Designing a minibinder for a RinA family phage transcriptional regulator

A tryptophan, with its broad aromatic ring and hydrogen-bonding NH, sits amid the charged and hydrophobic side chains of a largely helical site. The target is a RinA family phage transcriptional regulator from Eubacteriales, possibly a single domain of it, and the binder is a 93-residue miniprotein. All structures and outcomes here are computed predictions, with no experimental check.

Target sequence: MQAEEIMEKKIASAMEVCKKYNRIKADGKKAEAVWKYNLDMAADAKYPKETEMYEEYADKALAGFKASIKWLKIVDRAMRMVLPYEAEQVLIQHFVEGKPLKSIRGGRNQYMSRTTATKYKKIGIQKLADNISSVEADLKKLEETLENSL

Starting binder: MMSLEEIRKKLKKLLKDGDAESFREARELVEEIIDDGYDDNPILLKNFKKFKDDVSHGKDADLEKDKRSLKRLIKVIESILEVADDLEYLRRR

Co-folded model of the target and the binder:
């Protein structure tokens, strides 16, 4: 295989990226909170070793926060490059904004049928797979940095 | 009121000079920032106040402690400056 198996794996990876988008965003917000918490604790710490401990945790959380932002920017950019416009909008409205397929608006702000939205969802994921194929390893590493920071 | 980048720049210069007078100037700058009502970032304000309280106030100055205290404050400032656009991105999306 070859080409078909490789494409199927890329499509599955792109679907996974779409499905975890809002979890990555939420984990980024959590990493920001952990960063701020540990900075606050470092400022209150009485002993130098405690201060250093909290600063290390803050640094780790900050790295996770930055990893989440980079992941979101890469995926946002990759989604915005999807053609046709309707496919891009299905990815954004469904996976990023959380709208059900029956509520998605395409060109001229017109609703699509659920069947049409499902078709464009499939096209969108296929195009997204092409757009992220060269950065899949980078996305995975960012996910690991974020997970380890929490 | 000075921008956070201007504050960082002044404090880094004082850290490089590294003598008792420089740490006194850093304390006076931070006191002025607090007295002028800096409150854009509560965690940073807490760190300004911590530095003001920790830095030596005279005759028995501990320069290595003062250096560590100023480095710590600058690191917090730099972290906040570094991620300012990222915080905005996450909020808007």
């Amino acid at each position: 295989m070859q080409a078909e198996e490789i494409m199927e794996k890329k499509i599955a990876s792109a679907m996974e990226v779409c499905k975890k988008y809002n979890r990555i965003k939420a984990d980024g917000k959590k990493a920001e909170a952990v960063w701020k918490y540990n900075l606050d604790m470092a400022a209150d710490a009485k002993y130098p070793k405690e201060t250093e401990m909290y600063e290390e945790y803050a640094d780790k959380a900050l790295a996770g926060f930055k990893a989440s932002i980079k992941w979101l920017k890469i995926v946002d950019r990759a989604m915005r490059m999807v053609l046709p416009y309707e496919a891009e909008q299905v990815l954004i409205q469904h996976f990023v904004e959380g709208k059900p397929l029956k509520s998605i608006r395409g060109g001229r702000n017109q609703y699509m049928s659920r069947t049409t939205a499902t078709k464009y969802k499939k096209i969108g994921i296929q195009k997204l797979a092409d757009n992220i194929s060269s950065v899949e390893a980078d996305l995975k590493k960012l996910e690991e940095t974020l997970e380890n920071s929490l | 009121m000075m921008s956070l980048e201007e504050i960082r720049k002044k404090l880094k210069k004082l850290l490089k000079d590294g003598d008792a007078e420089s740490f006194r100037e850093a304390r006076e700058l931070v006191e002025e920032i607090i007295d002028d009502g800096y409150d854009d970032n509560p965690i940073l304000l807490k760190n300004f106040k911590k530095f003001k309280d920790d830095v030596s106030h005279g005759k028995d100055a501990d320069l290595e402690k003062d250096k560590r205290s100023l480095k710590r404050l600058i690191k917090v400032i730099e972290s906040i400056l570094e991620v300012a656009d990222d915080l905005e991105y996450l909020r808007r999306r």

Each round edits the reference, the best design so far, and is compared with it. Edited residues belong to the binder, and the partners they touch belong to the target.

Round 1 combines Ile43→Val in helix 3 with Glu82→Lys and Asp86→Val in helix 4. Ile43 rests against Lys36 and Leu39, while Glu82 and Asp86 form salt bridges with Lys66 and Lys73. The variant is a far poorer predicted binder. It has no reliable placement, plausibly because both acids facing these lysines are gone.

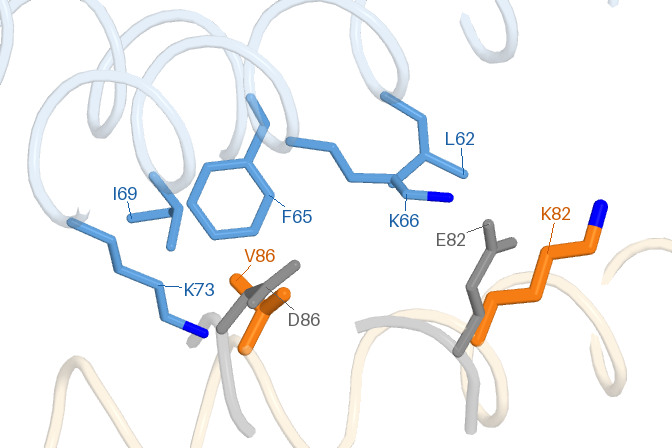
Asp86→Val and Glu82→Lys near target Phe65, Lys66 and Lys73, with old side chains gray, new ones orange and target residues blue. Here and below, any dashes link polar atoms that lie close in one sampled model; only those that persist from model to model count as bonds in the text.

Round 2 makes Leu87→Asn and Leu90→His in helix 4. Both leucines touch Phe65; Leu87 also meets Glu32, and Leu90 meets Lys25, Lys29 and Ile69. The design underperforms badly in silico. Asn87 hydrogen-bonds to Glu32 but leaves Phe65, while His90 keeps its neighbors. Polar groups probably suit this hydrophobic patch poorly.

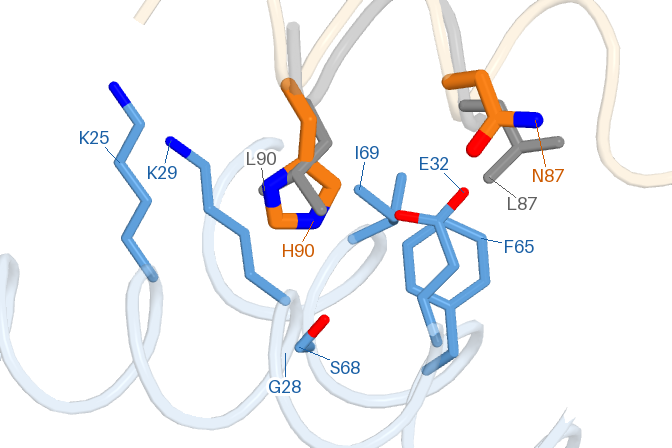
Leu90→His and Leu87→Asn beside target Glu32, Phe65 and Ile69.

Round 3 tries Glu82→Asn, Asp86→Lys and Leu90→Ser, replacing the partners of Lys66 and Lys73 and a leucine lying on Phe65 and Ile69. A much poorer predicted binder results. No dependable complex emerges; lost charge pairing and lost hydrophobic bulk could each contribute.

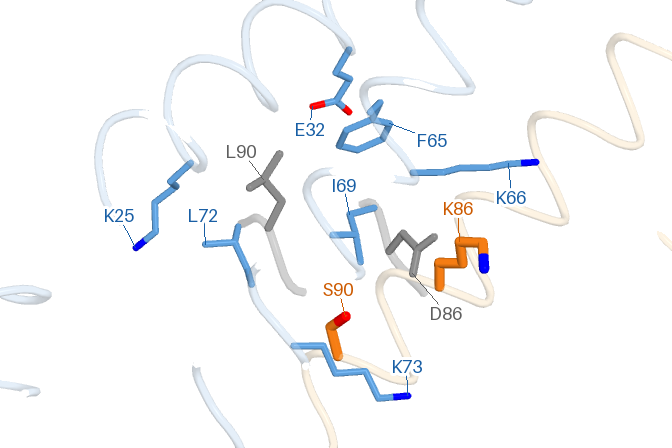
Asp86→Lys and Leu90→Ser near target Phe65, Ile69 and Lys73.

Round 4 makes Lys46→Tyr alone, in helix 3. The lysine touches Ala43 and forms salt bridges with Asp40 and Asp44. In silico, the variant underperforms by a wide margin. Tyr46 keeps only a hydrogen bond to Asp44, which apparently cannot replace the charge pairing in this setting.

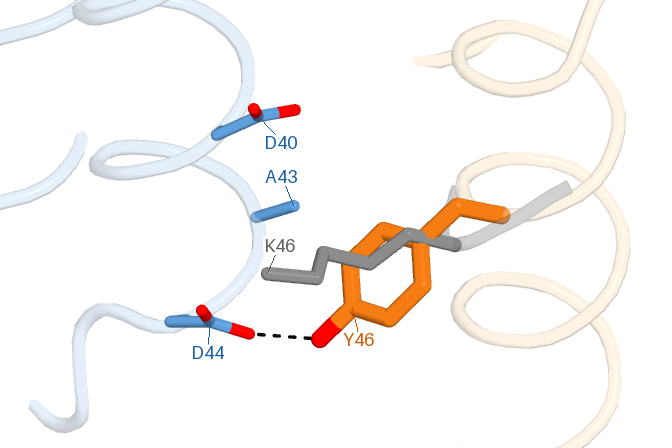
Lys46→Tyr beside target Asp40, Ala43 and Asp44.

Round 5 combines Lys75→Leu and Leu87→Phe in helix 4 with Arg93→Tyr at the binder's tail. The old residues pair with Asp59, touch Glu32 and Phe65, and lean on Lys25, respectively. The result is a far poorer predicted binder. Phe87 extends to Trp35 and Lys36, and Tyr93 reaches Val96, but Leu75 finds no lasting partner. Extra contact evidently need not mean a better fit.

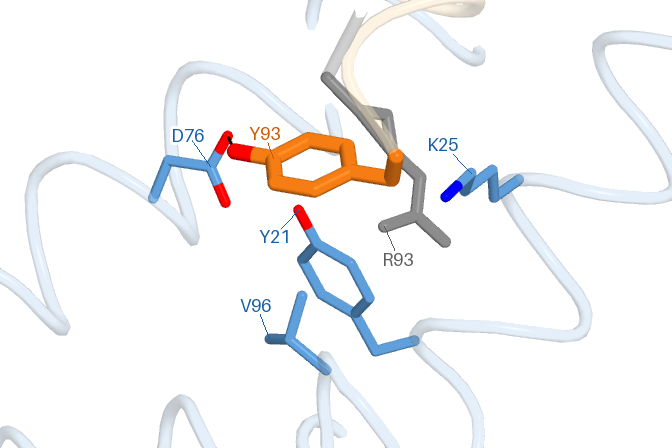
Arg93→Tyr near target Tyr21, Lys25, Asp76 and Val96, with the old binder laid onto the new pose.

Round 6 tests Ile43→Thr, where the isoleucine lies against Lys36 and Leu39. The variant performs about as well as the reference in silico and is not adopted. Thr43 keeps Leu39 and hydrogen-bonds to Asp40, while binder Lys46 loses its salt bridge to that aspartate, so gain and loss may cancel.

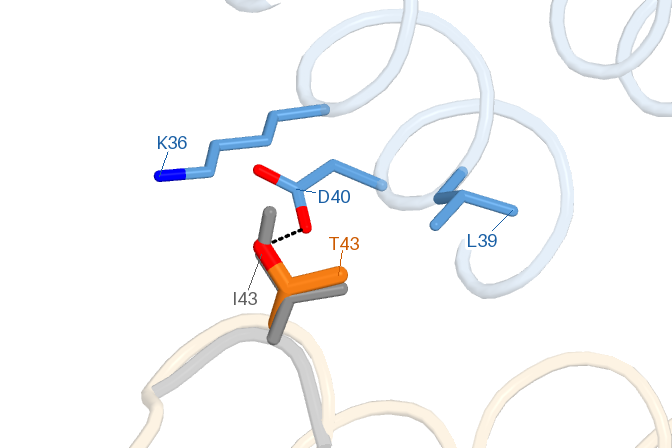
Ile43→Thr beside target Lys36, Leu39 and Asp40.

Round 7 pairs Lys46→Phe with Asp86→Val. Binder Lys46 bridges to Asp40 and Asp44, and Asp86 to Lys73. This design falls far behind as a predicted binder. Its position on the target is uncertain, perhaps because salt bridges disappear at both ends of the interface.

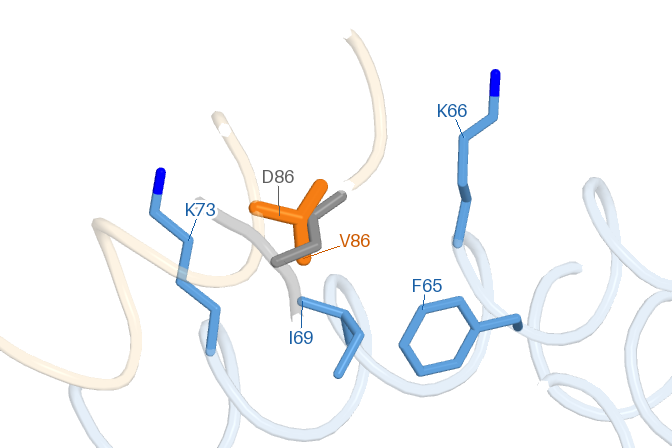
Asp86→Val near target Phe65, Lys66, Ile69 and Lys73.

Round 8 makes Glu82→Tyr, Leu87→Phe and Arg93→Asp, replacing residues that pair with Lys66, touch Glu32 and Phe65, and rest on Lys25. The combination underperforms heavily in silico. Tyr82 still touches Lys66, but the salt bridge passes to binder Asp86. Phe87 again reaches Trp35 and Lys36, and Asp93 makes no stable contact. The cost cannot be assigned to one edit.

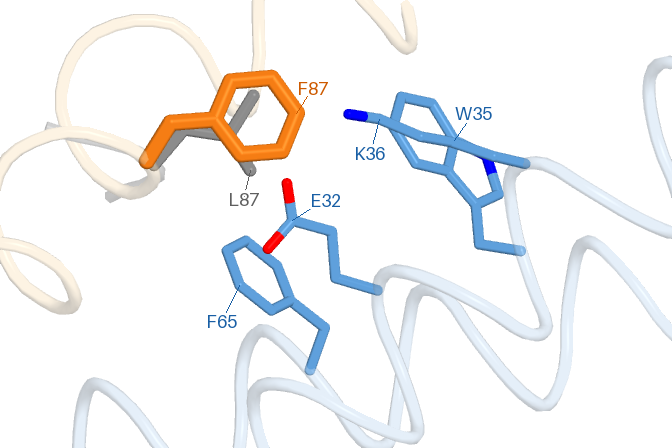
Leu87→Phe among target Glu32, Trp35, Lys36 and Phe65.

Round 9 introduces Leu87→Tyr, Leu90→Phe and Arg93→Tyr, where the leucines cover Phe65 and the arginine touches Lys25. This is a poorer predicted binder. Tyr87 hydrogen-bonds to Glu32 and Lys36, and Tyr93 to the Lys25 backbone, while Phe90 reaches Leu72 but leaves Phe65. Binder Ile80 loses Trp35 and binder Asp86 loses Phe65, suggesting that the rings shift the helix.

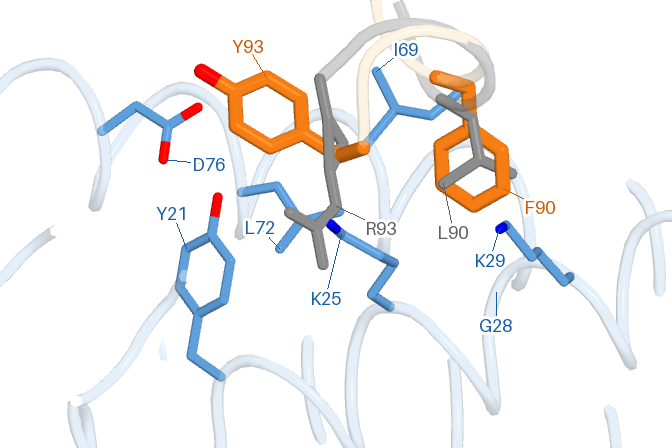
Leu90→Phe and Arg93→Tyr near target Lys25, Lys29, Ile69 and Leu72.

Round 10 combines Asn47→Phe in helix 3 with Lys75→Leu and Ile80→Leu in helix 4. Asn47 only grazes Leu39 and Ala43, Lys75 pairs with Asp59, and Ile80 touches Trp35. The design is level with the reference in silico and is set aside. Phe47 settles on Leu39, Ala42 and Ala43, and Leu80 keeps Trp35. The added packing may offset the lost Asp59 salt bridge.

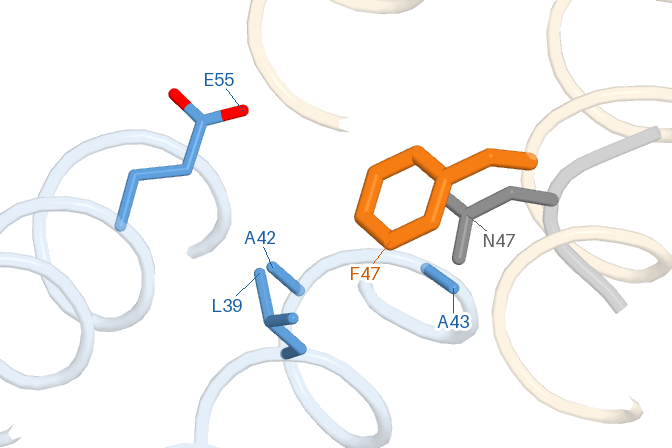
Asn47→Phe beside target Leu39, Ala42 and Ala43.

Round 11 makes Ser79→Gln in helix 4, where the short serine just brushes Trp35 and Leu62. The variant outperforms the starting design in silico and becomes the reference. Gln79 lies against both residues and hydrogen-bonds to Trp35 and Asp59. Its length probably fills a gap while bringing its amide within reach of polar partners.

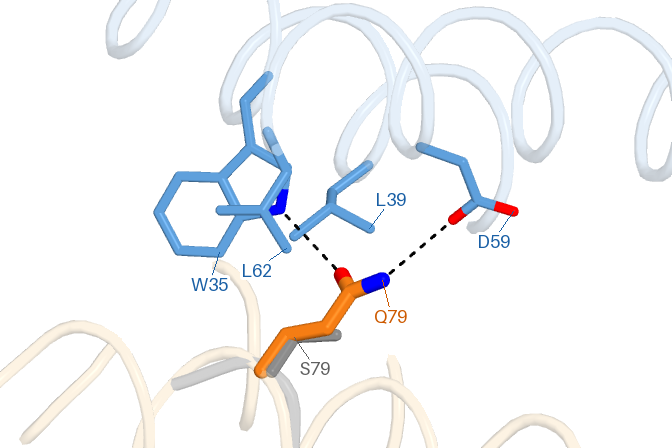
Ser79→Gln among target Trp35, Leu39, Asp59 and Leu62.

Round 12 tries Arg72→Lys and Leu87→His in helix 4. Arg72 touches Thr51 and pairs with Glu55, and Leu87 touches Glu32 and Phe65. The pair yields a poorer predicted binder. Lys72 keeps the salt bridge but loses Thr51, and binder Arg93 now sits near the like-charged target Arg80. His87, like Asn87 earlier, bonds to Glu32 and leaves Phe65, probably an unfavorable trade.

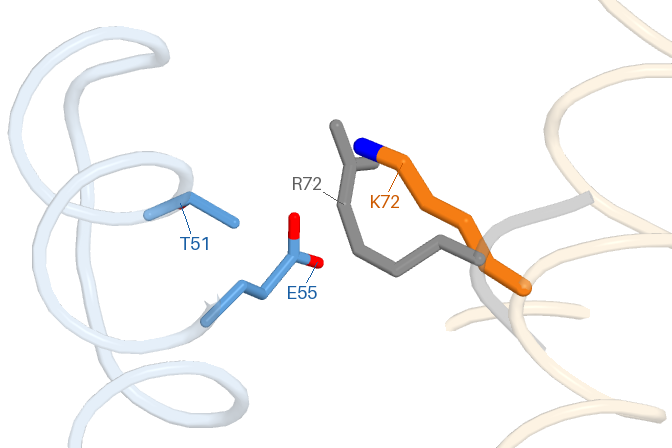
Arg72→Lys beside target Thr51 and Glu55.

Round 13 combines Lys46→Tyr, Lys65→Leu and Arg72→His. Binder Lys46 pairs with Asp40 and Asp44, Lys65 has no regular partner, and Arg72 meets Thr51 and Glu55. This better predicted binder becomes the reference. His72 nestles against Leu39, Ala42 and Ala43, hydrogen-bonding to Glu55 and the Leu39 backbone. Tyr46 lies on both aspartates and bonds to Asp44, while Leu65 stays uninvolved. Binder Asn47 and Arg68 gain hydrogen bonds to Asp40 and the target Lys46 backbone. Since Tyr46 alone was costly, this rearranged setting may be what accommodates it, though no edit is isolated.

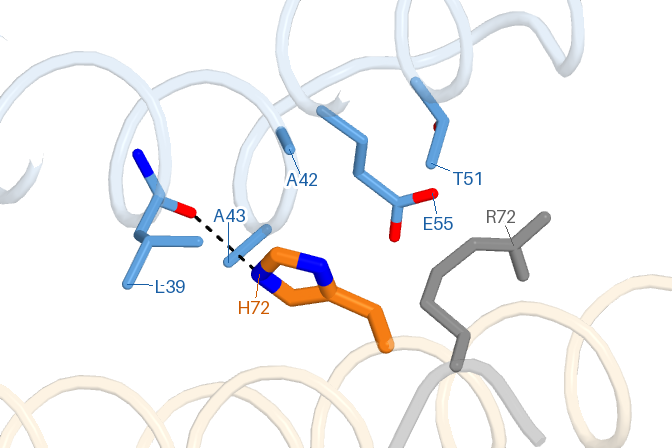
Arg72→His among target Leu39, Ala42, Ala43, Thr51 and Glu55.

Round 14 makes Arg68→Gly in helix 4 and Arg93→Tyr. Arg68 bonds to the target Lys46 backbone and touches Pro48 and Thr51; Arg93 now bonds to Tyr21 and pairs with Asp76. In silico, the design underperforms severely. Gly68 loses touch with the target, Tyr93 meets only Val96, and binder Tyr46 loses its bond to Asp44. Both ends of the interface probably loosen, and glycine may also destabilize the helix.

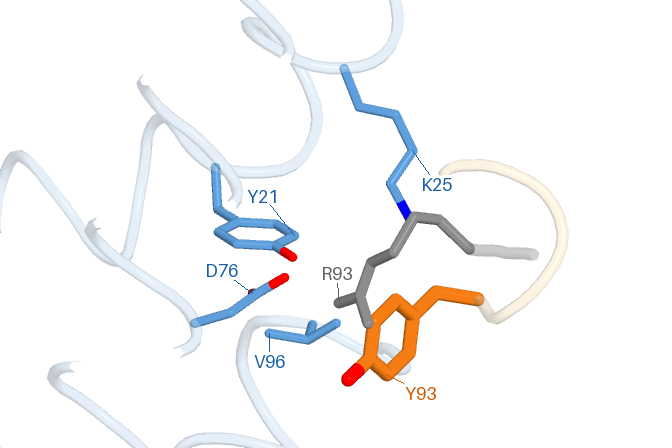
Arg93→Tyr near target Tyr21, Lys25, Asp76 and Val96.

Round 15 pairs Ile43→Thr with Leu90→Met. Here Ile43 touches Lys36, and Leu90 touches Lys29, Phe65 and Ile69. The variant outperforms the reference in silico and replaces it. Thr43 adds Leu39, Met90 adds Gly28 and Leu72, and binder Val83 regains contact with Phe65. Flexible methionine may follow this surface more closely. Thr43 was neutral earlier, but in a different background, so the credit remains uncertain.

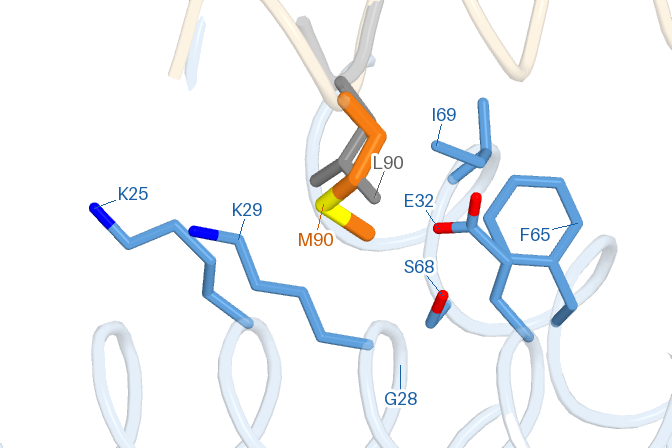
Leu90→Met among target Gly28, Lys29, Phe65 and Ile69.

Round 16 tests Lys75→Arg, Gln79→His and Asp86→Ser. Lys75 pairs with Asp59, Gln79 bonds to Trp35 and Asp59, and Asp86 pairs with Lys73. The outcome is a poorer predicted binder. Arg75 and His79 preserve those interactions, whereas Ser86 still touches Phe65 and Ile69 but cannot form the salt bridge. That loss is a likely, though unproven, cause.

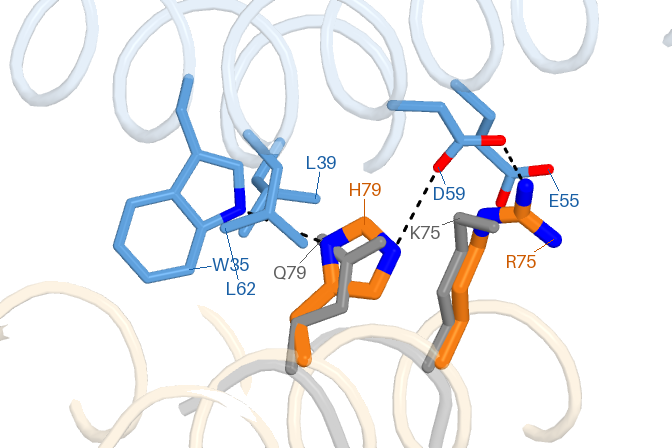
Gln79→His and Lys75→Arg near target Trp35, Glu55, Asp59 and Leu62.

The best design is that of round 15, which carries Ile43→Thr, Lys46→Tyr, Lys65→Leu, Arg72→His, Ser79→Gln and Leu90→Met. It far outperforms the starting design in silico, and its interface is predicted with confidence.

Final binder: MMSLEEIRKKLKKLLKDGDAESFREARELVEEIIDDGYDDNPTLLYNFKKFKDDVSHGKDADLELDKRSLKHLIKVIEQILEVADDLEYMRRR

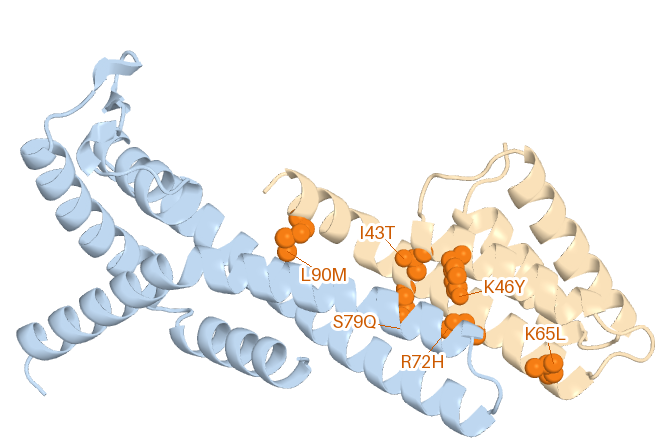
The final complex, with the target pale blue, the binder pale orange and side chains that differ from the start as orange spheres.

The predictions favor a binder whose helix 4 covers target Trp35, Leu62, Phe65 and Ile69 with nonaromatic hydrophobic side chains: Ile80, Val83, Leu87 and Met90. Glutamine at binder position 79, offering both packing and hydrogen bonds at Trp35, is the one gain traced to a single edit.

Around this core, they favor complementary charges, with binder Glu82 and Asp86 facing target Lys66 and Lys73, and binder Lys75 and Arg93 facing target Asp59 and Asp76. Toward the other end, binder Arg68 lies on target Pro48 and Thr51, His72 links target Leu39 and Glu55, and Thr43 rests on target Lys36 and Leu39. Binder position 46 suits a hydrogen-bond donor for target Asp44, with tyrosine favored only alongside His72 and Leu65.

The predictions argue against removing the acids at binder positions 82 and 86, placing polar or aromatic residues at 87 and 90, or replacing the arginines at 68 and 93, although all of these edits were tested only in combination.